# Side-chain swaps in a nanobody against an acyl carrier protein

The nanobody covers a largely helical surface of an acyl carrier protein from Comamonadaceae, where hydrophobic side chains lie among acidic ones and beside stretches of loop. All structures and binding effects here are computed predictions, and they may be mistaken.

Target sequence: MSHPQLPTIQRIISESLLIPADRIALENPIAGLHNIDSLSFEMIIVAMEAESGKSIEPENLMPLKTVGDLADLLNKLKQTS

Starting nanobody: QVQLQESGGGSVQAGGSLRLSCVASGSISSIIVMDWYRQAPGKQRELVAGIFSSGSTKYGDFVKGRFTISRDNAKNTVYLQMDSLKPEDTAVYYCAALAYRGGRIIGPYWGHGTQVTVSS

Predicted structure:
Amino acid sequence: MSHPQLPTIQRIISESLLIPADRIALENPIAGLHNIDSLSFEMIIVAMEAESGKSIEPENLMPLKTVGDLADLLNKLKQTS
Amino acid sequence: QVQLQESGGGSVQAGGSLRLSCVASGSISSIIVMDWYRQAPGKQRELVAGIFSSGSTKYGDFVKGRFTISRDNAKNTVYLQMDSLKPEDTAVYYCAALAYRGGRIIGPYWGHGTQVTVSS
């Protein structure tokens, strides 16, 4: 289900890191993204909360490794609770 | 509520090594990423290395394999092993941490910095 959120997560990452959205693929490691650090990762998380209208629980952030993991998390947040 | 304390800075000759430590304390149950930054006088702060809770690591381009970031979760400590040091590595090195607690982003928190000086 991460594919449905690819355009959205690409936009969020592109705006947060100032990199082209079409350079962002689901298999990319988060740590490998250009300009990624504590500050820019915070920007990505805040944007995901704004997009979904939901707060992200810390346990959902701990295992994140790839852009696909971010897309999956965003998809989960948009589903009804 | 989260405090970061750097140590291990000092003066060393070019080609030498230093190991920096950053100990996190306080309400640290949800640290997501810890970074090392550096700033030389008159320059912008730049990322040196980062380590995510997943274990993934990131390095600034200038590092070129000379530095290694690692983490000891039992001690809430992040290390920066700095080898093959050059005079241009002279800067204040800062630790930063991003955390979550209670559904909120907490941070980033910053340490006070530790001076690294590399003589030619």
């Amino acid at each position: 289900m991460s594919h449905p959120q690819l355009p959205t997560i690409q936009r969020i990452i592109s705006e947060s890191l100032l990199i082209p959205a079409d350079r962002i693929a689901l298999e990319n490691p988060i740590a490998g993204l250009h300009n990624i650090d504590s500050l820019s990762f915070e920007m990505i998380i805040v944007a995901m909360e704004a997009e979904s209208g939901k707060s992200i629980e810390p346990e959902n952030l701990m295992p994140l490794k790839t852009v696909g993991d971010l897309a999956d998390l965003l998809n989960k947040l948009k589903q009804t609770s | 509520q989260v405090q970061l304390q750097e140590s291990g800075g000092g003066s060393v000759q070019a080609g030498g090594s230093l190991r920096l430590s950053c100990v996190a304390s306080g309400s640290i149950s949800s640290i997501i990423v810890m970074d090392w930054y550096r700033q030389a006088p008159g320059k912008q702060r730049e990322l040196v290395a980062g380590i995510f809770s997943s274990g993934s690591t990131k390095y600034g381009d200038f590092v070129k394999g000379r530095f290694t970031i690692s983490r000891d979760n039992a001690k809430n400590t992040v290390y920066l092993q700095m080898d093959s040091l050059k005079p241009e590595d002279t800067a204040v090195y800062y630790c930063a941490a991003l955390a979550y607690r209670g559904g909120r982003i907490i941070g980033p928190y910053w340490g006070h910095g530790t001076q690294v000086t590399v003589s030619s």

Numbering is sequential along each chain. Residues belong to the binder unless marked as the target's, and CDR1, CDR2 and CDR3 are its binding loops. Each mutant carries one swap and is compared with the reference, the best design so far.

## S to D at position 53

Problem: What does a negative charge do at this CDR2 position?

Solution: The mutant ranks lower. S53 rests against target M62 and hydrogen-bonds to its backbone, whereas D53 yields no reliable binding pose. Aspartate may be costly to bury here, and it cannot ordinarily donate a hydrogen bond.

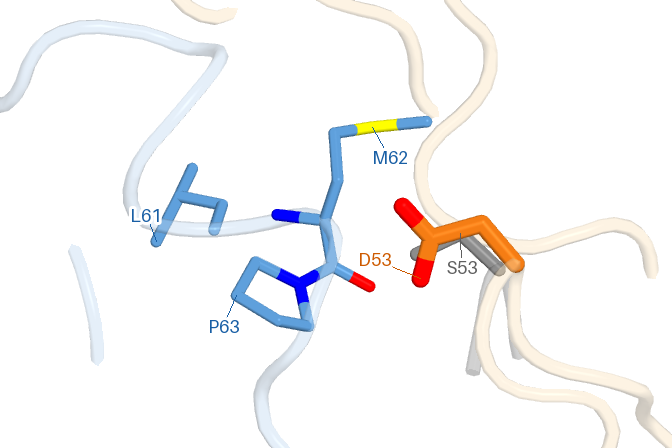
S to D at position 53, overlaid on the reference pose near target L61, M62 and P63, with the old side chain gray, the new one orange and target residues blue. Throughout, dashed lines are the polar contacts of just the one model drawn; the text follows the consensus of the predictions, so the two can differ.

## G to A at position 107

Problem: How does an added methyl group in CDR3 fare?

Solution: It is superior by the score and becomes the reference. G107 only grazes target E42, and A107 makes no lasting contact. However, L98 now packs against target F41, and P108 against target S38. Alanine may restrict the loop's flexibility and so position these neighbours.

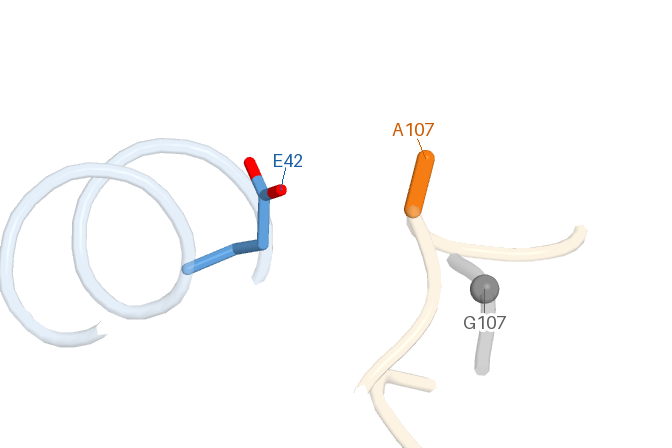
G to A at position 107, beside target E42.

## S to T at position 54

Problem: How does a branched hydroxyl side chain compare with serine in CDR2?

Solution: The swap is expected to reduce affinity. S54 hydrogen-bonds to the backbone of target M62 and L64. T54 keeps the contact with target K65 and adds target P63, but loses both bonds, while D35 lies close to the like charge of target D37. The extra methyl probably displaces the loop.

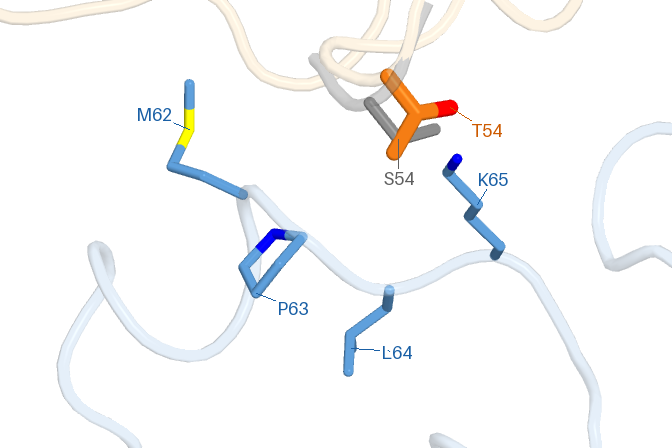
T replacing S at position 54, with target M62, P63, L64 and K65.

## I to N at position 106

Problem: What follows when this hydrophobic CDR3 residue turns polar?

Solution: The mutant ranks far higher and is the new reference. Either side chain merely brushes target E42, so the contacts do not explain the gain. Asparagine may suit solvent exposure or the loop's shape better.

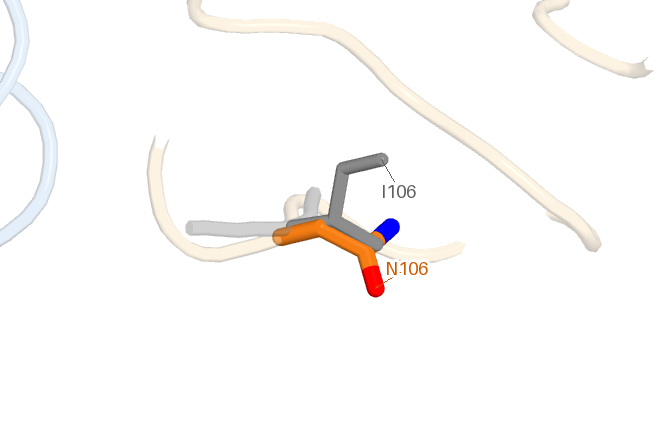
I to N at position 106, with no target residue near enough to draw.

## A to G at position 107

Problem: With N106 in place, what does returning to glycine do?

Solution: Glycine is inferior by the score, so A107 stays. Both residues hardly reach target E42, but P108 loses its packing on target S38. That contact arrived with alanine, which supports an indirect role in shaping CDR3.

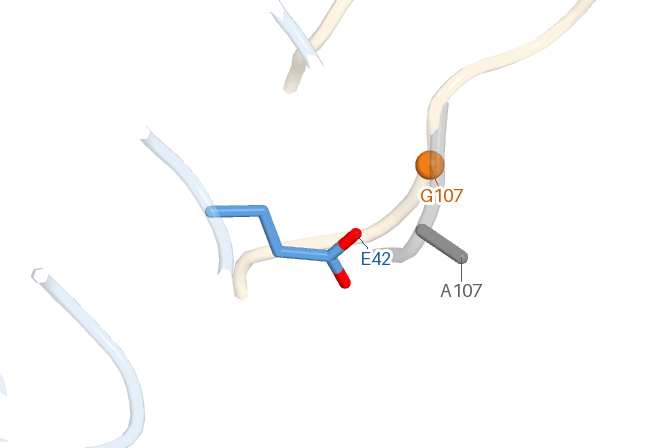
A to G at position 107, near target E42.

## L to N at position 98

Problem: How does an amide compare with leucine at this CDR3 site?

Solution: A large reduction in affinity is expected. L98 packs against target S38, F41 and E42. N98 hydrogen-bonds to target S38 and E42 but gives up the aromatic ring. Y100 and G103 gain bonds to target E49, while Y37 and P108 lose packing. New polar contacts apparently cannot replace a fitted hydrophobic side chain.

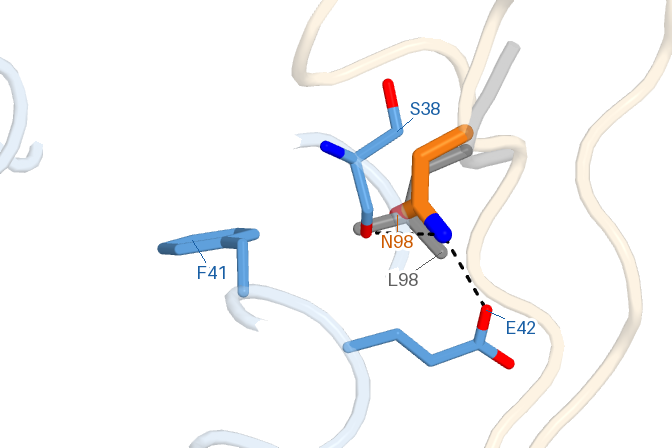
L to N at position 98, among target S38, F41 and E42.

## D to I at position 35

Problem: What happens when this CDR1 acid becomes hydrophobic?

Solution: The design ranks far lower. D35 hydrogen-bonds to both the backbone and side chain of target S38. Isoleucine can make neither bond, and the complex has no dependable pose, suggesting that D35 anchors the binder.

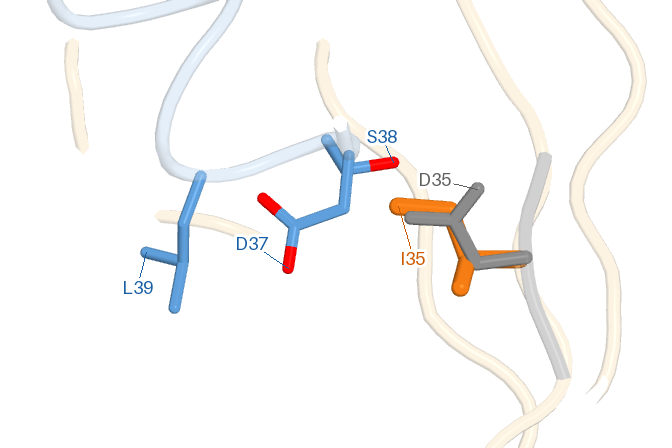
D to I at position 35, overlaid on the reference pose by target D37, S38 and L39.

## I to N at position 105

Problem: Does asparagine act here as it does at the next CDR3 position?

Solution: No, this mutant is far inferior by the score. I105 lightly touches target I45 and E49, while N105 holds no stable contact. L98 also leaves target F41, Y100 loses its bond to target I56, and D35 loses packing on target S38. Isoleucine may brace the loop, which would explain such widespread losses.

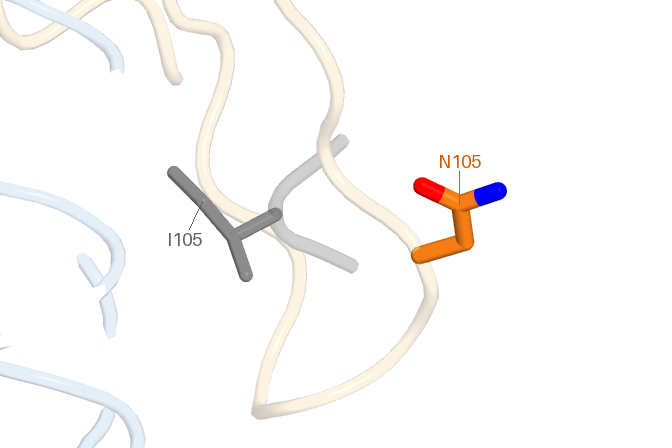
I to N at position 105, with the old binder overlaid on the new pose and no target residue in drawing range.

## Y to N at position 100

Problem: How does a small polar residue fare in place of this CDR3 ring?

Solution: It ranks lower. Y100 hydrogen-bonds to the backbone of target I56 and lies against target P58 and L61. N100 retains only the proline contact, and L98 loses packing on target S38 and F41. Despite new contacts elsewhere, asparagine seems too short to do tyrosine's job.

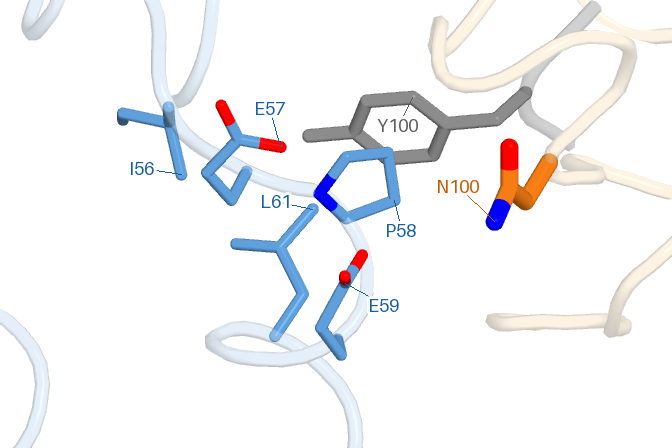
Y to N at position 100, near target I56, P58 and L61.

## D to T at position 35

Problem: What about a neutral but polar residue at this CDR1 site?

Solution: Threonine is expected to reduce affinity sharply. As with isoleucine, no trustworthy pose emerges. The hydrogen bonds to target S38 probably depend on the reach and charge of aspartate, which a hydroxyl does not reproduce.

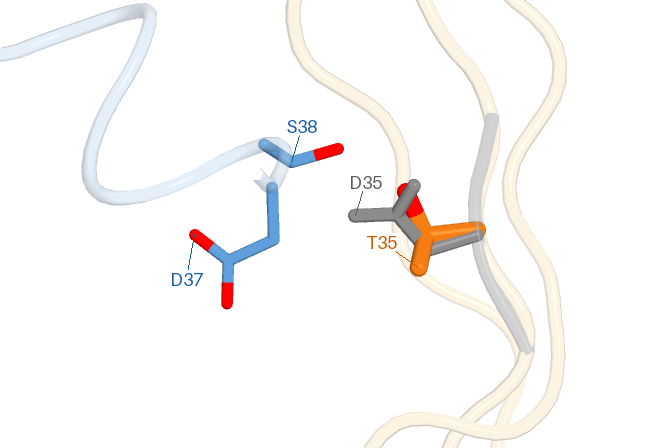
D to T at position 35, overlaid on the reference pose by target D37 and S38.

## K to V at position 58

Problem: What is the effect of trading this CDR2 lysine for valine?

Solution: The two rank about level, and the reference keeps K58. Valine loses lysine's hydrogen bond to the backbone of target L33 but still packs against target I36. The bond and the charge therefore appear to contribute little.

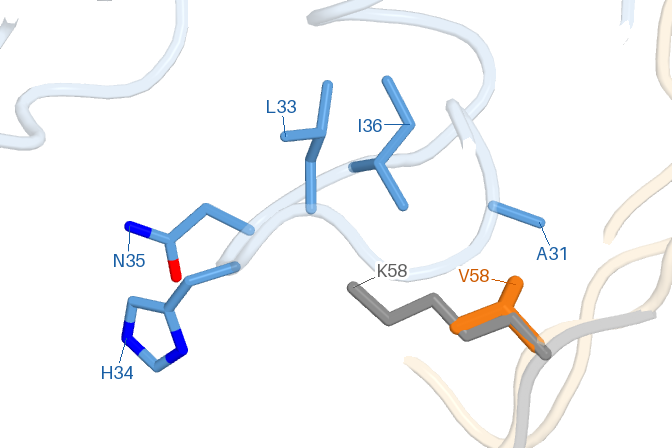
K to V at position 58, beside target L33 and I36.

## Y to W at position 100

Problem: How does a larger aromatic ring fare in CDR3?

Solution: The mutant is far inferior by the score. W100 spreads over target I56, E57, P58 and L61, but the hydrogen bond to the backbone of target I56 disappears, and S30 leaves target P58. Asparagine also loses both, so tyrosine's shape and hydroxyl placement likely matter more than area covered.

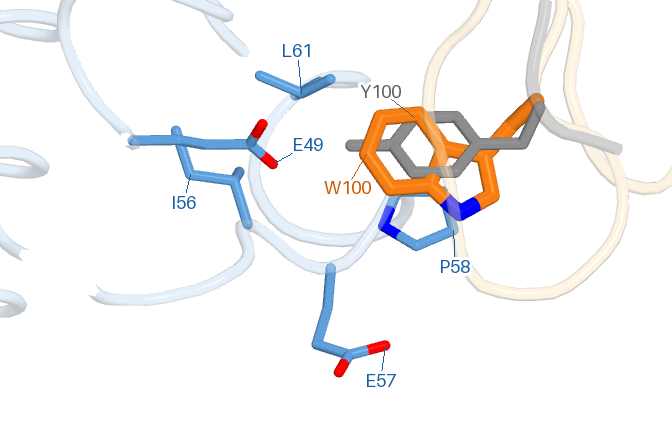
Y to W at position 100, with target I56, E57, P58 and L61.

## S to W at position 56

Problem: What does added bulk do at this CDR2 position?

Solution: It ranks much lower. S56 only skims target A31 and K65. W56 packs against both and against target P29, while K58 also gains target A31. These added contacts do not account for the drop, though the large ring may strain the loop.

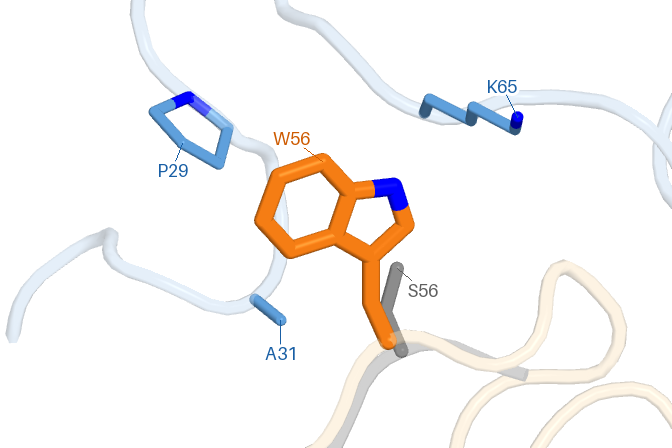
S to W at position 56, near target P29, A31 and K65.

## I to M at position 31

Problem: How does a flexible, unbranched side chain fare in CDR1?

Solution: Reduced affinity is expected. Isoleucine and methionine each make only glancing contact with target M62, leaving the result unexplained. Branching may help hold the loop's shape.

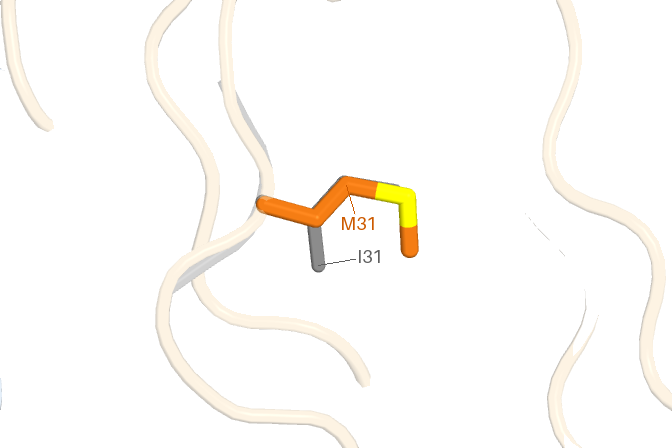
I to M at position 31, with no target residue close enough to show.

## V to L at position 33

Problem: What comes of lengthening this hydrophobic CDR1 residue?

Solution: The swap is expected to enhance affinity, and the mutant becomes the reference. Leucine keeps valine's packing on target S38 and F41 and also reaches target D37. S54 gains target P63, although Y100 loses target L61. The extra carbon plausibly fills spare room in the interface.

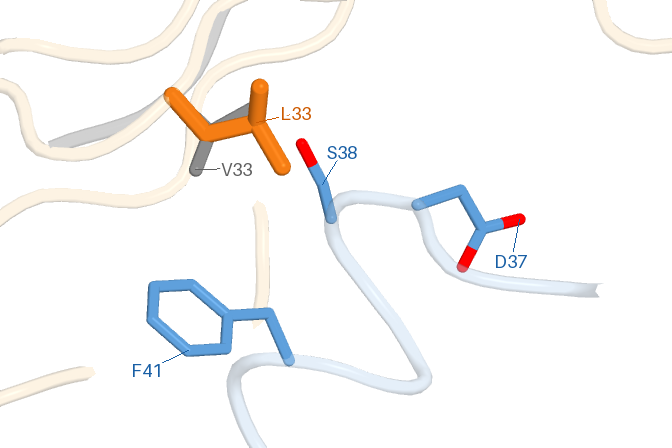
V to L at position 33, against target D37, S38 and F41.

## L to D at position 33

Problem: How does an acid of similar shape compare at this CDR1 site?

Solution: It ranks far lower. Leucine sits against target D37, S38 and F41, while aspartate gives no credible pose. Burying a negative charge between a target acid and an aromatic ring is probably costly, in keeping with a site that takes valine or leucine.

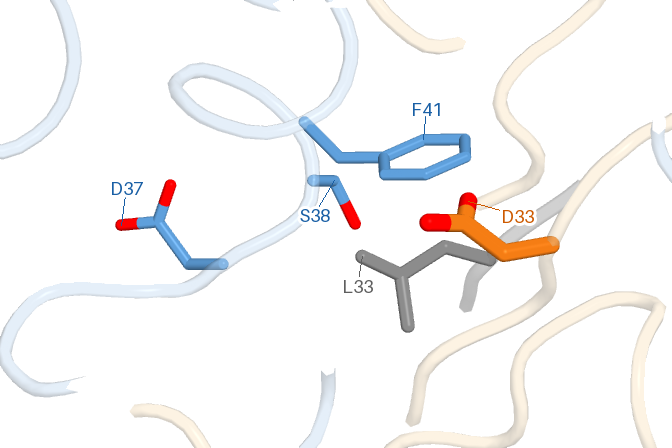
L to D at position 33, with target D37, S38 and F41.

## L to F at position 98

Problem: What happens when this CDR3 leucine becomes aromatic?

Solution: By the score, the mutant is far inferior. F98 keeps leucine's contacts and adds target I45. Other residues gain packing too, but P108 loses target S38 and S54 loses target P63. The ring may shift the binder. Taken with the asparagine mutant, this suggests that both size and hydrophobicity count here.

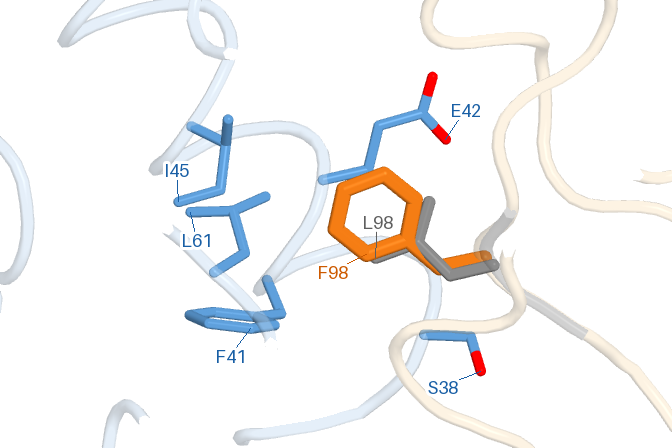
L to F at position 98, among target S38, F41, E42 and I45.

## S to Y at position 53

Problem: How does a hydroxyl on a large ring compare with this CDR2 serine?

Solution: Tyrosine ranks lower. It still touches target M62 but loses serine's bond to that backbone. Y100 regains target L61, while S54 loses its own bond to target M62 and its packing on target P63. Together with the aspartate mutant, this points to a need for a small, neutral hydrogen-bonding residue.

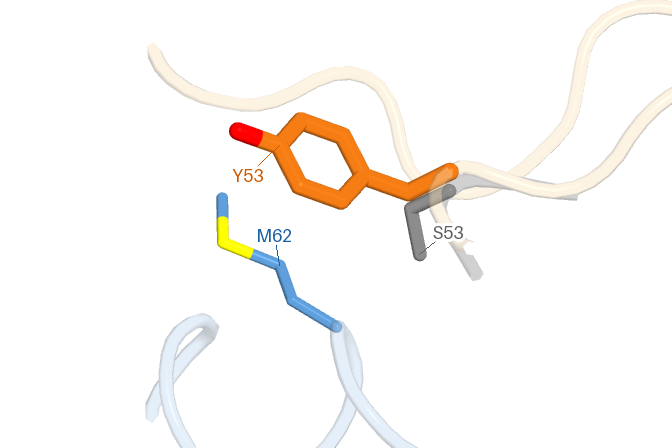
S to Y at position 53, beside target M62.

## The resulting design

The best design carries V to L at position 33, I to N at position 106 and G to A at position 107. It ranks far higher than the start, and its interface is predicted with confidence.

Final nanobody: QVQLQESGGGSVQAGGSLRLSCVASGSISSIILMDWYRQAPGKQRELVAGIFSSGSTKYGDFVKGRFTISRDNAKNTVYLQMDSLKPEDTAVYYCAALAYRGGRINAPYWGHGTQVTVSS

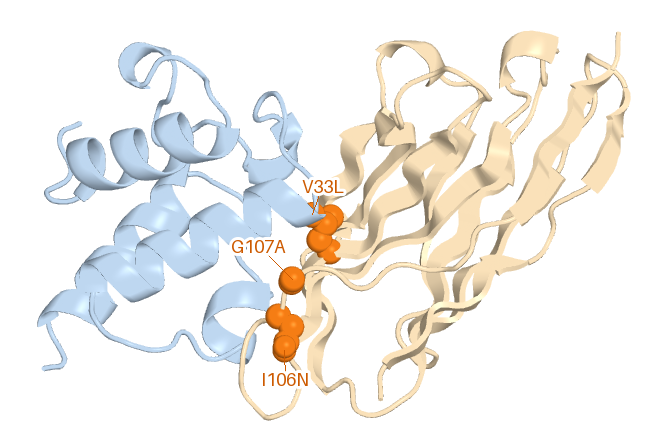
The whole final complex, with the target pale blue, the binder pale orange and the side chains that differ from the start as orange spheres.

## What this target wants from a binder

The predictions favor hydrophobic cover for target F41, supplied by I32, L33, F52 and L98, with leucine the best residue tried at positions 33 and 98. Beside this patch, they favor aspartate at position 35 to hydrogen-bond with target S38. Framework residues Y37 and L47 meet target D37, though neither is varied here.

The target's loop backbone calls for precisely placed polar groups: small serines at positions 53 and 54 beside target M62, and tyrosine at position 100 reaching target I56. Residues with little direct contact also count, with isoleucine preferred at positions 31 and 105, asparagine at 106 and alanine at 107. Position 58 accepts lysine or valine.

The predictions argue against acids at positions 33 and 53, against replacing hydrophobic residues with asparagine at 98 and 105, and against larger rings at 53, 56, 98 and 100, even where those rings touch more of the target.